The surface this binder covers on prefoldin subunit beta from Thermofilaceae has an exposed β-strand edge, a patch of largely nonpolar side chains between strand and helix, and a stretch of helix bearing both positive and negative charges. The binder is a minibinder of 74 residues. All structures and binding effects here are model predictions, and experiments might show something different.

Target sequence: MSVDQQTIAKYQQTLEELRAVTLSIQQYRGRLLEIERTLKALEQSQGGFVYRSMGNILIQTPREEVMKELNSEKELLQLRLEEFTKREKLLRERLASLEKQLRSALPTSSGAG

Starting binder sequence: MNVAEFKAAVAAILRALRRGEISEAEAGRRIEEAIARADDEVAMYFPNKKGTLIFVQRDKNGESSLVEVPPPKN

Co-folded model of the target and the binder:
């Protein structure tokens, strides 16, 4: 495999990874918004219990326990979002570098000349 | 059942409960059945301070919404 073919393959691999990371970021942000909406509604709830659906049955769960679980998930998702955002930045920088390498390899791409 | 049908079903259950036609246990069982028949997944529900039942639903695309069923007037 020539150096140009290796660079093209790496570019495509990096683009594929970037798409997967971007989708994960969107999913984490969506879940975070849902958790925040639910926590706000729970702050306005009456009584000390939430009825959680688990298939065909309802499980009465203390409100405090549900809020604790949601806050724990929120913290985890915030950490994951930070991690994936850093990875996204790295992948975008790598794509820019690979694009520069590919443009330098073209016989007619010497516009700065 | 769609969201409008779901809200109507829950409202009817709450009306029967308020009128004394069914017990709290029977109302809970019927709400559970409505949840099982709903087109969108219901993750949880609880009453707010005004007595409105708040249902947390997710559609097929994963988008969540709050579905509100107020207490019956009669």
């Amino acid at each position: 495999m020539s150096v140009d073919q290796q660079t093209i393959a790496k570019y495509q691999q990096t683009l594929e990874e970037l798409r997967a990371v971007t989708l994960s970021i969107q999913q984490y942000r969506g879940r975070l918004l849902e958790i925040e909406r639910t926590l706000k509604a729970l702050e306005q709830s009456q009584g000390g219990f939430v009825y959680r659906s688990m298939g065909n049955i309802l499980i009465q769960t203390p409100r405090e326990e549900v809020m604790k679980e949601l806050n724990s998930e929120k913290e985890l998702l915030q950490l994951r979002l930070e991690e994936f955002t850093k990875r996204e930045k790295l992948l975008r920088e790598r794509l820019a570098s690979l694009e520069k390498q590919l443009r330098s390899a073209l016989p007619t791409s010497s516009g700065a000349g | 059942m769609n969201v409008a049908e779901f809200k109507a079903a829950v409202a009817a259950i709450l009306r029967a409960l308020r009128r004394g036609e069914i017990s709290e246990a029977e109302a809970g069982r019927r709400i559970e059945e409505a949840i099982a028949r709903a087109d969108d997944e219901v993750a949880m529900y609880f009453p707010n301070k005004k007595g409105t039942l708040i249902f947390v639903q997710r559609d097929k695309n994963g988008e969540s919404s709050l579905v509100e069923v107020p207490p019956p007037k009669n």

The binder's first strand pairs with the target through backbone hydrogen bonds, from A43, Y45 and P47 to target S53, Y51 and Q46 respectively. Between these, binder M44 and F46 point toward the target's strand and helix. The binder's second helix reaches target L58, while its second and third strands meet the charged stretch. Every substitution is in the binder, and each mutant is compared with the current lead, the best design so far, beginning with this one.

The mutant carrying E32V and I35Y is predicted to bind far more loosely than the current lead. Binder E32 lies against target L58 and hydrogen bonds to its backbone, while I35 only grazes L58. The mutant cannot be placed reliably on the target. Valine cannot make that hydrogen bond and tyrosine may crowd the site, but the effects cannot be separated.

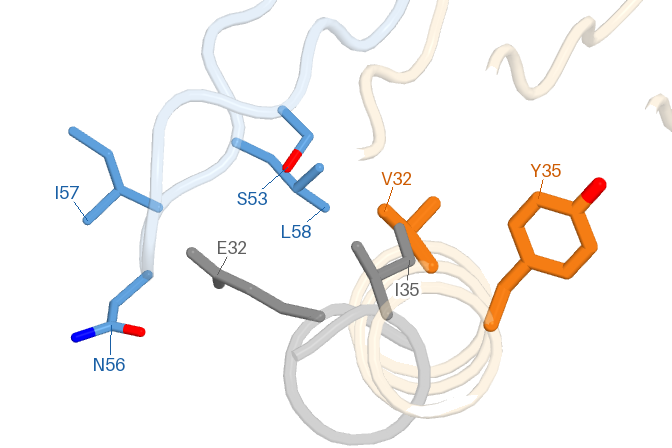
E32V and I35Y are laid onto the earlier pose near target N56, I57 and L58, with old side chains gray, new ones orange and target residues blue. The close-ups each come from a single predicted structure, whose polar contacts are dashed; the discussion ignores those that don't recur across predictions.

Y45L greatly weakens predicted affinity for the target. The binder's tyrosine rests against target Y51 and L58, and with leucine no dependable binding arrangement emerges. Leucine could still supply the backbone hydrogen bond, so the loss probably lies in the broad aromatic side chain.

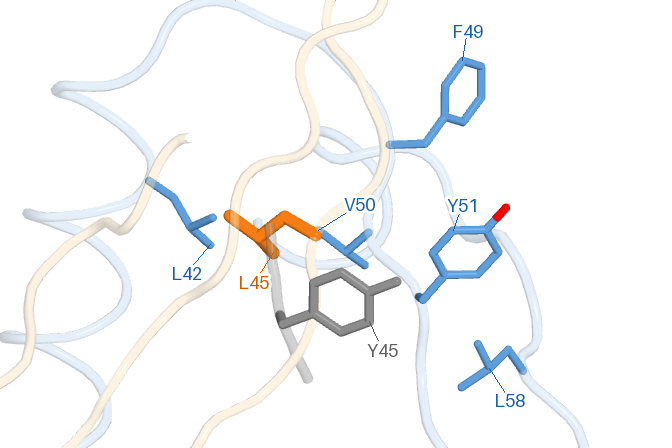
Y45L is shown with target F49, V50, Y51 and L58.

If Y45R is introduced, the predicted verdict is a large impairment. The binder's position becomes uncertain, leaving no new contacts to inspect. A flexible, charged arginine is presumably a poor replacement for a ring covering target Y51 and L58.

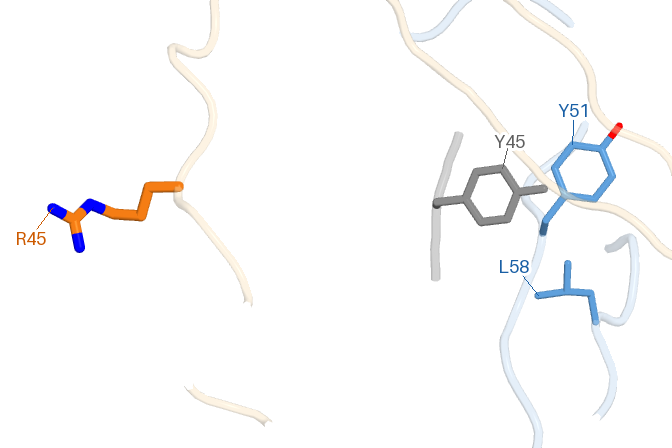
Y45R is superimposed on the earlier pose beside target Y51 and L58.

With Y45H, F46I and R58Q together, modelled binding is much looser than in the current lead. Besides altering Y45, this removes the binder's F46 ring from target A41, L42, S45 and V50, and the charge that lets R58 form a salt bridge with target E34. Glutamine should also relieve repulsion from target R31, yet no reliable complex results. No single substitution can take the blame.

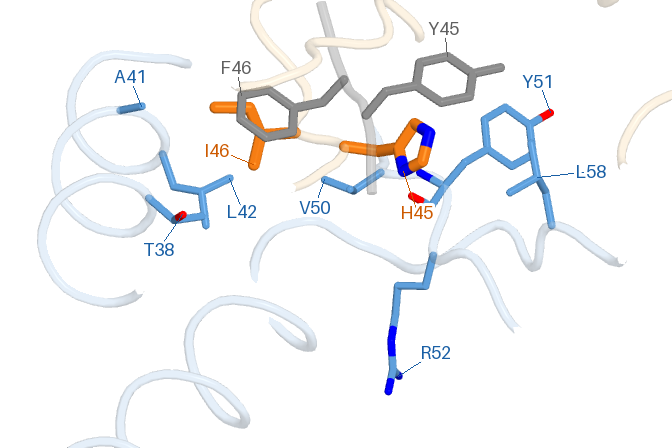
F46I and Y45H appear among target A41, L42, V50, Y51 and L58.

F46Y sharply lowers predicted affinity. It adds only a hydroxyl to the binder's ring, yet the mutant has no well-defined position on the target. The space around target A41, L42 and V50 probably offers that hydroxyl too little room, or no partner to repay the loss of its water.

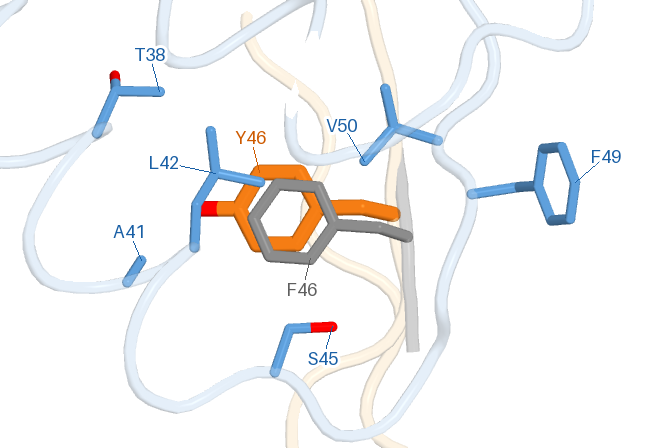
F46Y is shown beside target A41, L42, S45 and V50.

If K49N is introduced, binding is expected to suffer badly. Binder K49, in a loop, lies along target Q44 and shares a backbone hydrogen bond with it, whereas the mutant's placement is unresolved. Lysine's long hydrocarbon stem may provide useful contact, or asparagine may favor a different loop shape.

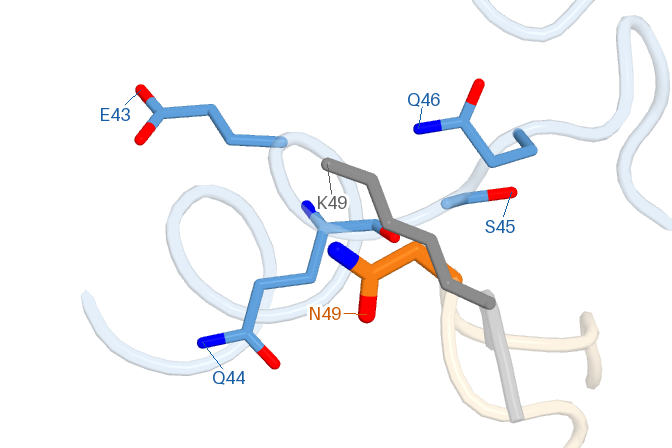
K49N is shown near target E43, Q44, S45 and Q46.

The mutant with E32L and V56N is predicted to bind more tightly than the current lead. Binder L32 gives up glutamate's hydrogen bond but spreads across target N56, I57 and L58. The binder's own N56 hydrogen bonds to target T38, which valine only brushed, while binder M44 loses its contact with T38. The wider packing, the new bond or both could explain the gain, and both substitutions carry forward.

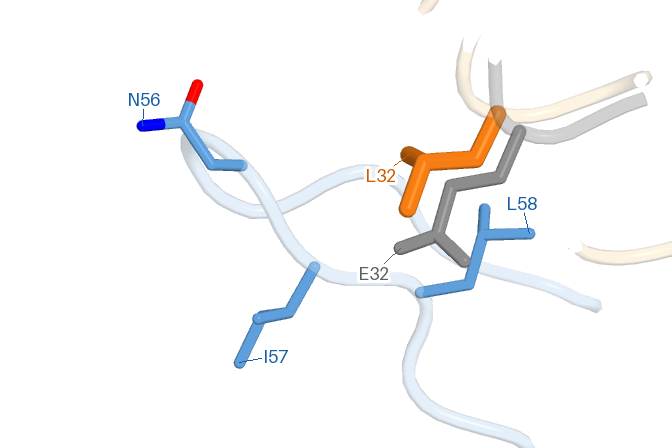
E32L is shown with target N56, I57 and L58.

M44F improves predicted affinity for the target. Phenylalanine keeps methionine's contacts with target V50, R52 and V66 and also reaches T38, suggesting that a rigid ring fills this space better. The neighbors adjust: binder L66 settles against target T38 as binder N56 loses its bond there, and binder K49 and S64 ease away from target Q44 and E34 respectively. F44 joins the current lead.

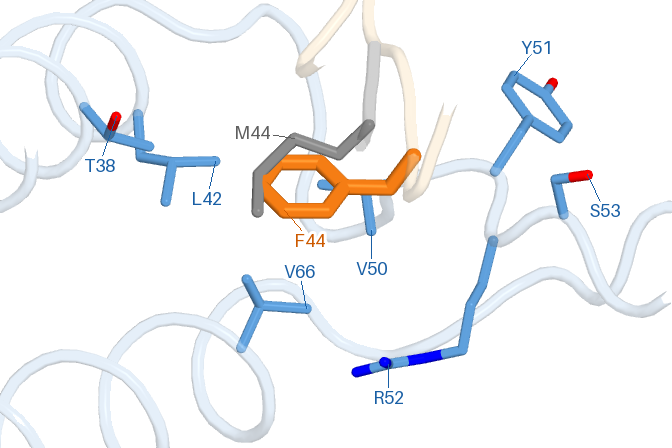
M44F appears among target T38, V50, R52 and V66.

If L32V, P47G and K49I are introduced, the computed result is a large impairment. Binder V32 retains target L58 but lets go of N56 and I57. Binder G47 loses proline's backbone bond to target Q46 and merely skims S45 and F49. Binder I49 loses the bond to target Q44 and makes no lasting contact. Side-chain changes can thus cost backbone bonds, perhaps by altering the chain's shape, although each substitution's share is unknown.

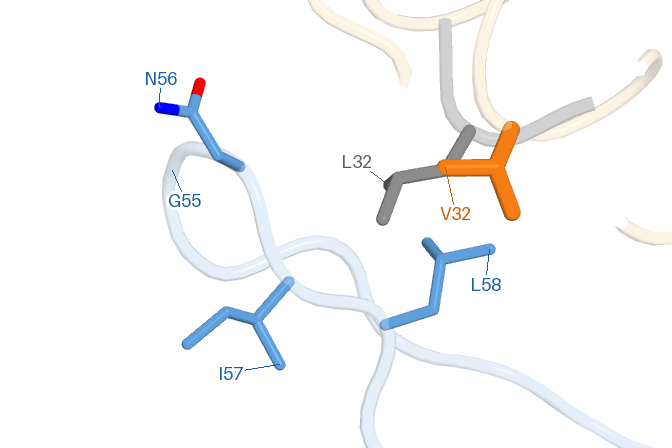
L32V is shown beside target G55, N56, I57 and L58.

E63R gives a binder predicted to be tighter than the current lead. The glutamate has no persistent target contact, and arginine only just reaches target E34. Elsewhere, binder K49 regains its packing against target Q44, and binder L66 loses its packing against target R37. These small shifts explain little, though a positive charge in place of a negative one near target E34 plausibly helps. R63 is kept.

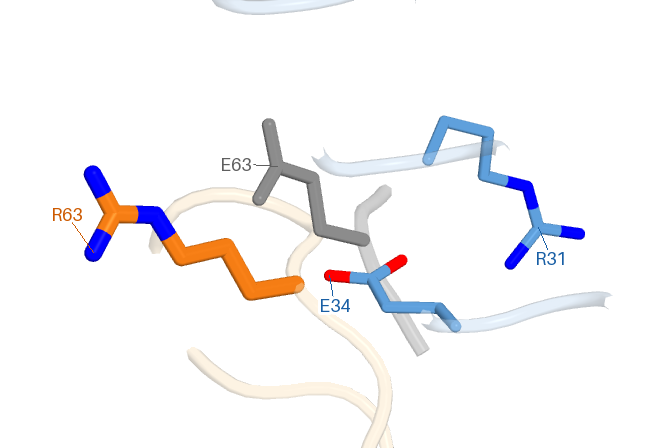
E63R is shown with target R31 and E34.

F44W greatly weakens modelled affinity. Tryptophan still meets target T38, V50 and R52, but exchanges V66 for L42, and a hydrogen bond that the current lead makes from S64 to target R31 disappears. Since phenylalanine outranks both methionine and tryptophan, the site seems to suit a ring of limited size.

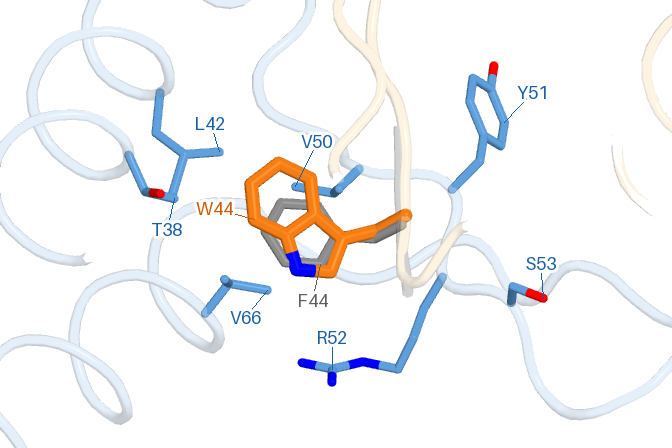
F44W appears among target T38, L42, V50, R52 and V66.

If V42L is introduced, predicted binding is essentially unchanged. Binder V42 grazes target S53, and leucine extends equally light contact to Y51 and L58. The position appears peripheral, and the current lead keeps valine.

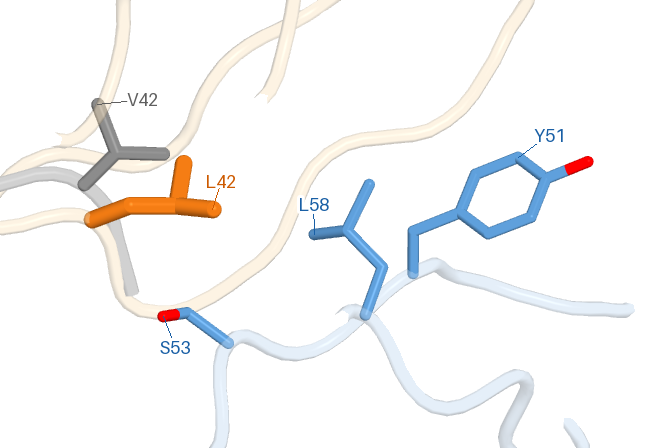
V42L is shown near target Y51, S53 and L58.

The mutant combining A43T, K49E and L66F is expected to bind far more loosely than the current lead. Binder T43 preserves the backbone bond to target S53, and F66 presses against target E34 and T38, where leucine lightly touched R37, T38 and A41. Binder E49 stays against target Q44 but loses the backbone bond. That loss is a plausible cause, though it is not isolated here.

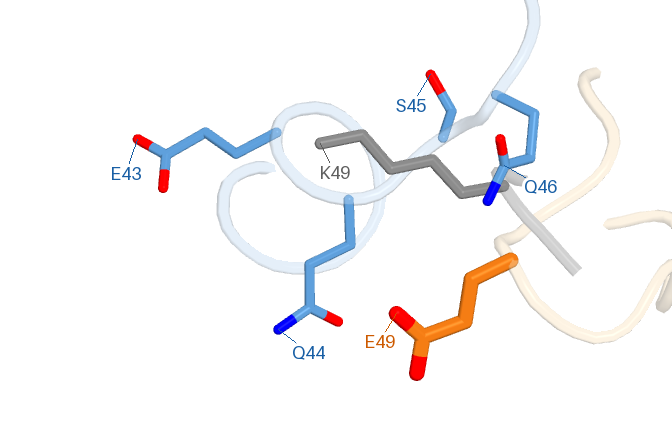
K49E is shown beside target E43, Q44, S45 and Q46.

Y45R, now made in the current lead, severely reduces predicted affinity. Without the ring against target Y51 and L58, the binder again has no reliable placement. The gains elsewhere apparently cannot compensate.

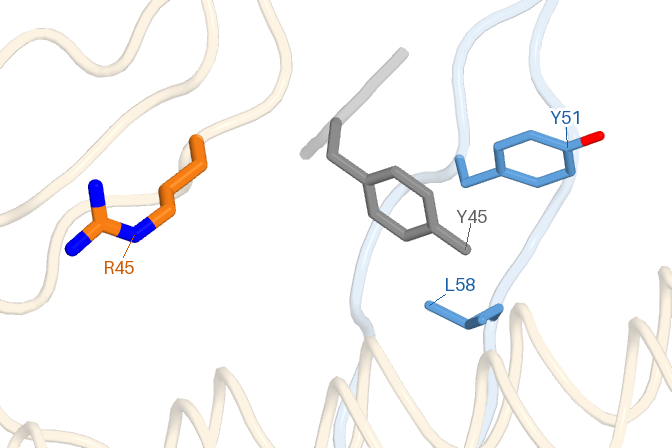
Y45R is laid onto the earlier design's pose next to target Y51 and L58.

If L32Q and Y45N are introduced, the prediction is a large loss of binding. Binder L32 and Y45 both contact target L58, and the mutant yields no trustworthy complex. Polar amides probably cover this leucine poorly, though the other results at binder position 45 suggest that losing tyrosine could be enough.

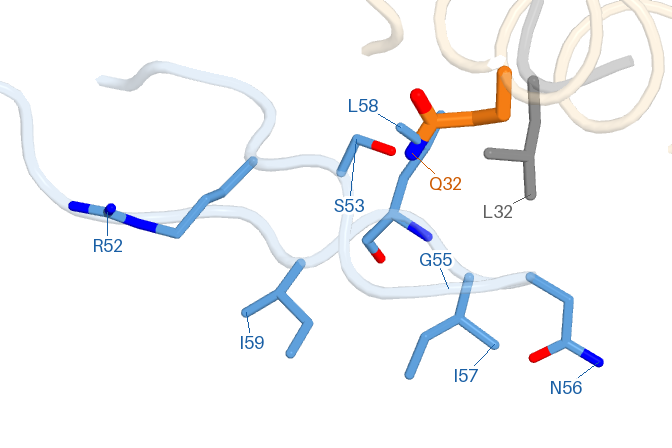
L32Q is superimposed on the earlier pose near target N56, I57 and L58.

With L32F and L66D, computed binding is looser than in the current lead. Binder F32 keeps leucine's contacts with target N56, I57 and L58, and D66 replaces light contact with a hydrogen bond to target T38. Binder I35 gains packing against target L58, while binder K49 loses it against target Q44. The contacts do not clearly explain the decline, but partly burying aspartate may cost more than its bond returns.

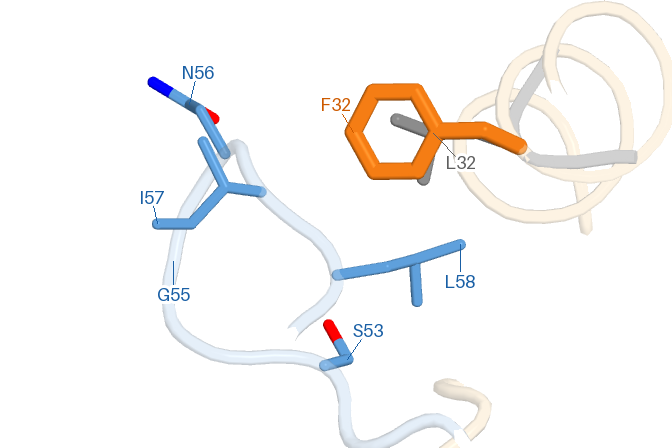
L32F is shown with target S53, N56, I57 and L58.

Together, A43L, N56V and S64E improve predicted affinity. Binder L43 keeps the backbone bond to target S53, and the restored V56 just brushes target T38, as the asparagine does by this stage. Binder E64 turns serine's hydrogen bond with target R31 into a salt bridge and retains a backbone hydrogen bond with target E34, despite their like charges. The salt bridge is an attractive explanation, but it is not tested alone. All three substitutions carry forward.

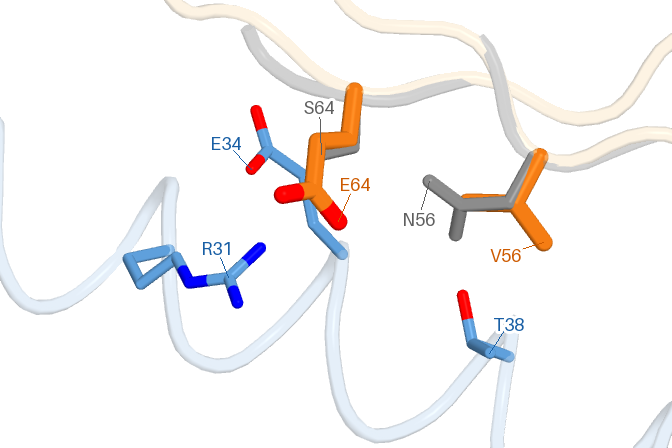
S64E and N56V are shown with target R31, E34 and T38.

If L43A, F46Y and E64S are introduced, the predicted verdict is a large impairment. The mutant gives up the charge that pairs with target R31, adds a hydroxyl to the ring beside target L42 and V50, and cannot be positioned with confidence. F46Y is the natural suspect given its earlier effect alone, although the two reversions may contribute.

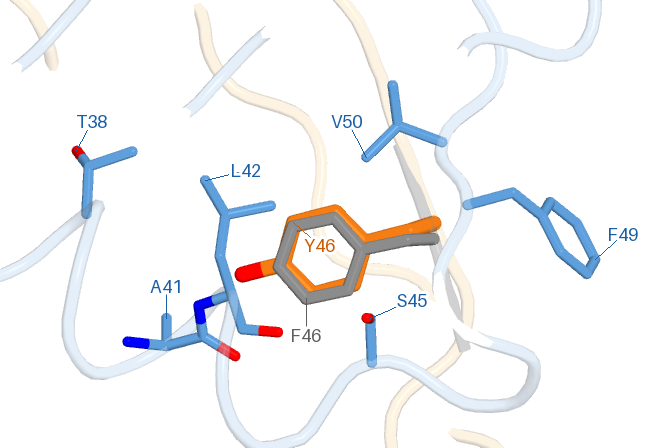
F46Y appears among target T38, A41, L42, S45 and V50.

The best design overall is therefore the one reached with A43L, N56V and S64E. It differs from the start by E32L, A43L, M44F, E63R and S64E, and it is predicted to bind far better, with a confidently modelled interface. In this complex, binder R63 forms a salt bridge with target E34, next to the one between binder E64 and target R31.

Final binder sequence: MNVAEFKAAVAAILRALRRGEISEAEAGRRILEAIARADDEVLFYFPNKKGTLIFVQRDKNGRESLVEVPPPKN

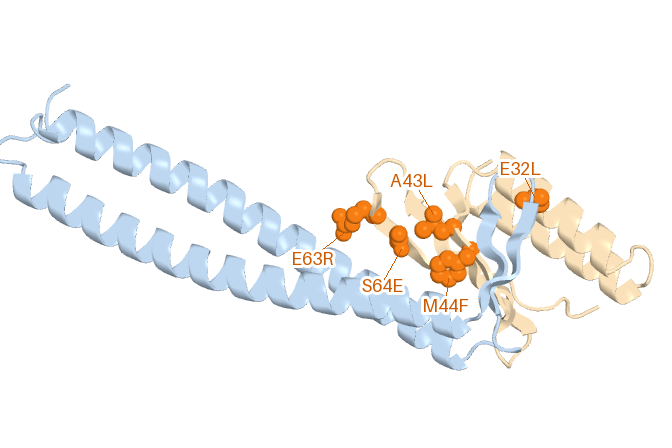
The whole final complex shows the target in pale blue and the binder in pale orange, with side chains that differ from the start as orange spheres.

The predictions favor a binder whose backbone pairs with target S53, Y51, Q46 and Q44, and whose first strand carries a run of aromatic side chains. Binder position 44 does best with phenylalanine between target T38, V50, R52 and V66, position 45 with tyrosine over target Y51 and L58, and position 46 with phenylalanine against target A41, L42 and V50. Lysine is preferred at binder position 49, and arginine at 63 near target E34. Binder L32 across target N56 to L58, P47 beside target Q46 and E64 opposite target R31 are also favored, though that evidence comes from combined substitutions.

The changes the predictions most clearly advise against in the binder are enlarging position 44 to tryptophan, replacing Y45, adding a hydroxyl to F46 and swapping K49 for asparagine. Overall, they favor closely fitted rings at the center, intact backbone pairing beside them and complementary charges along the target's helix.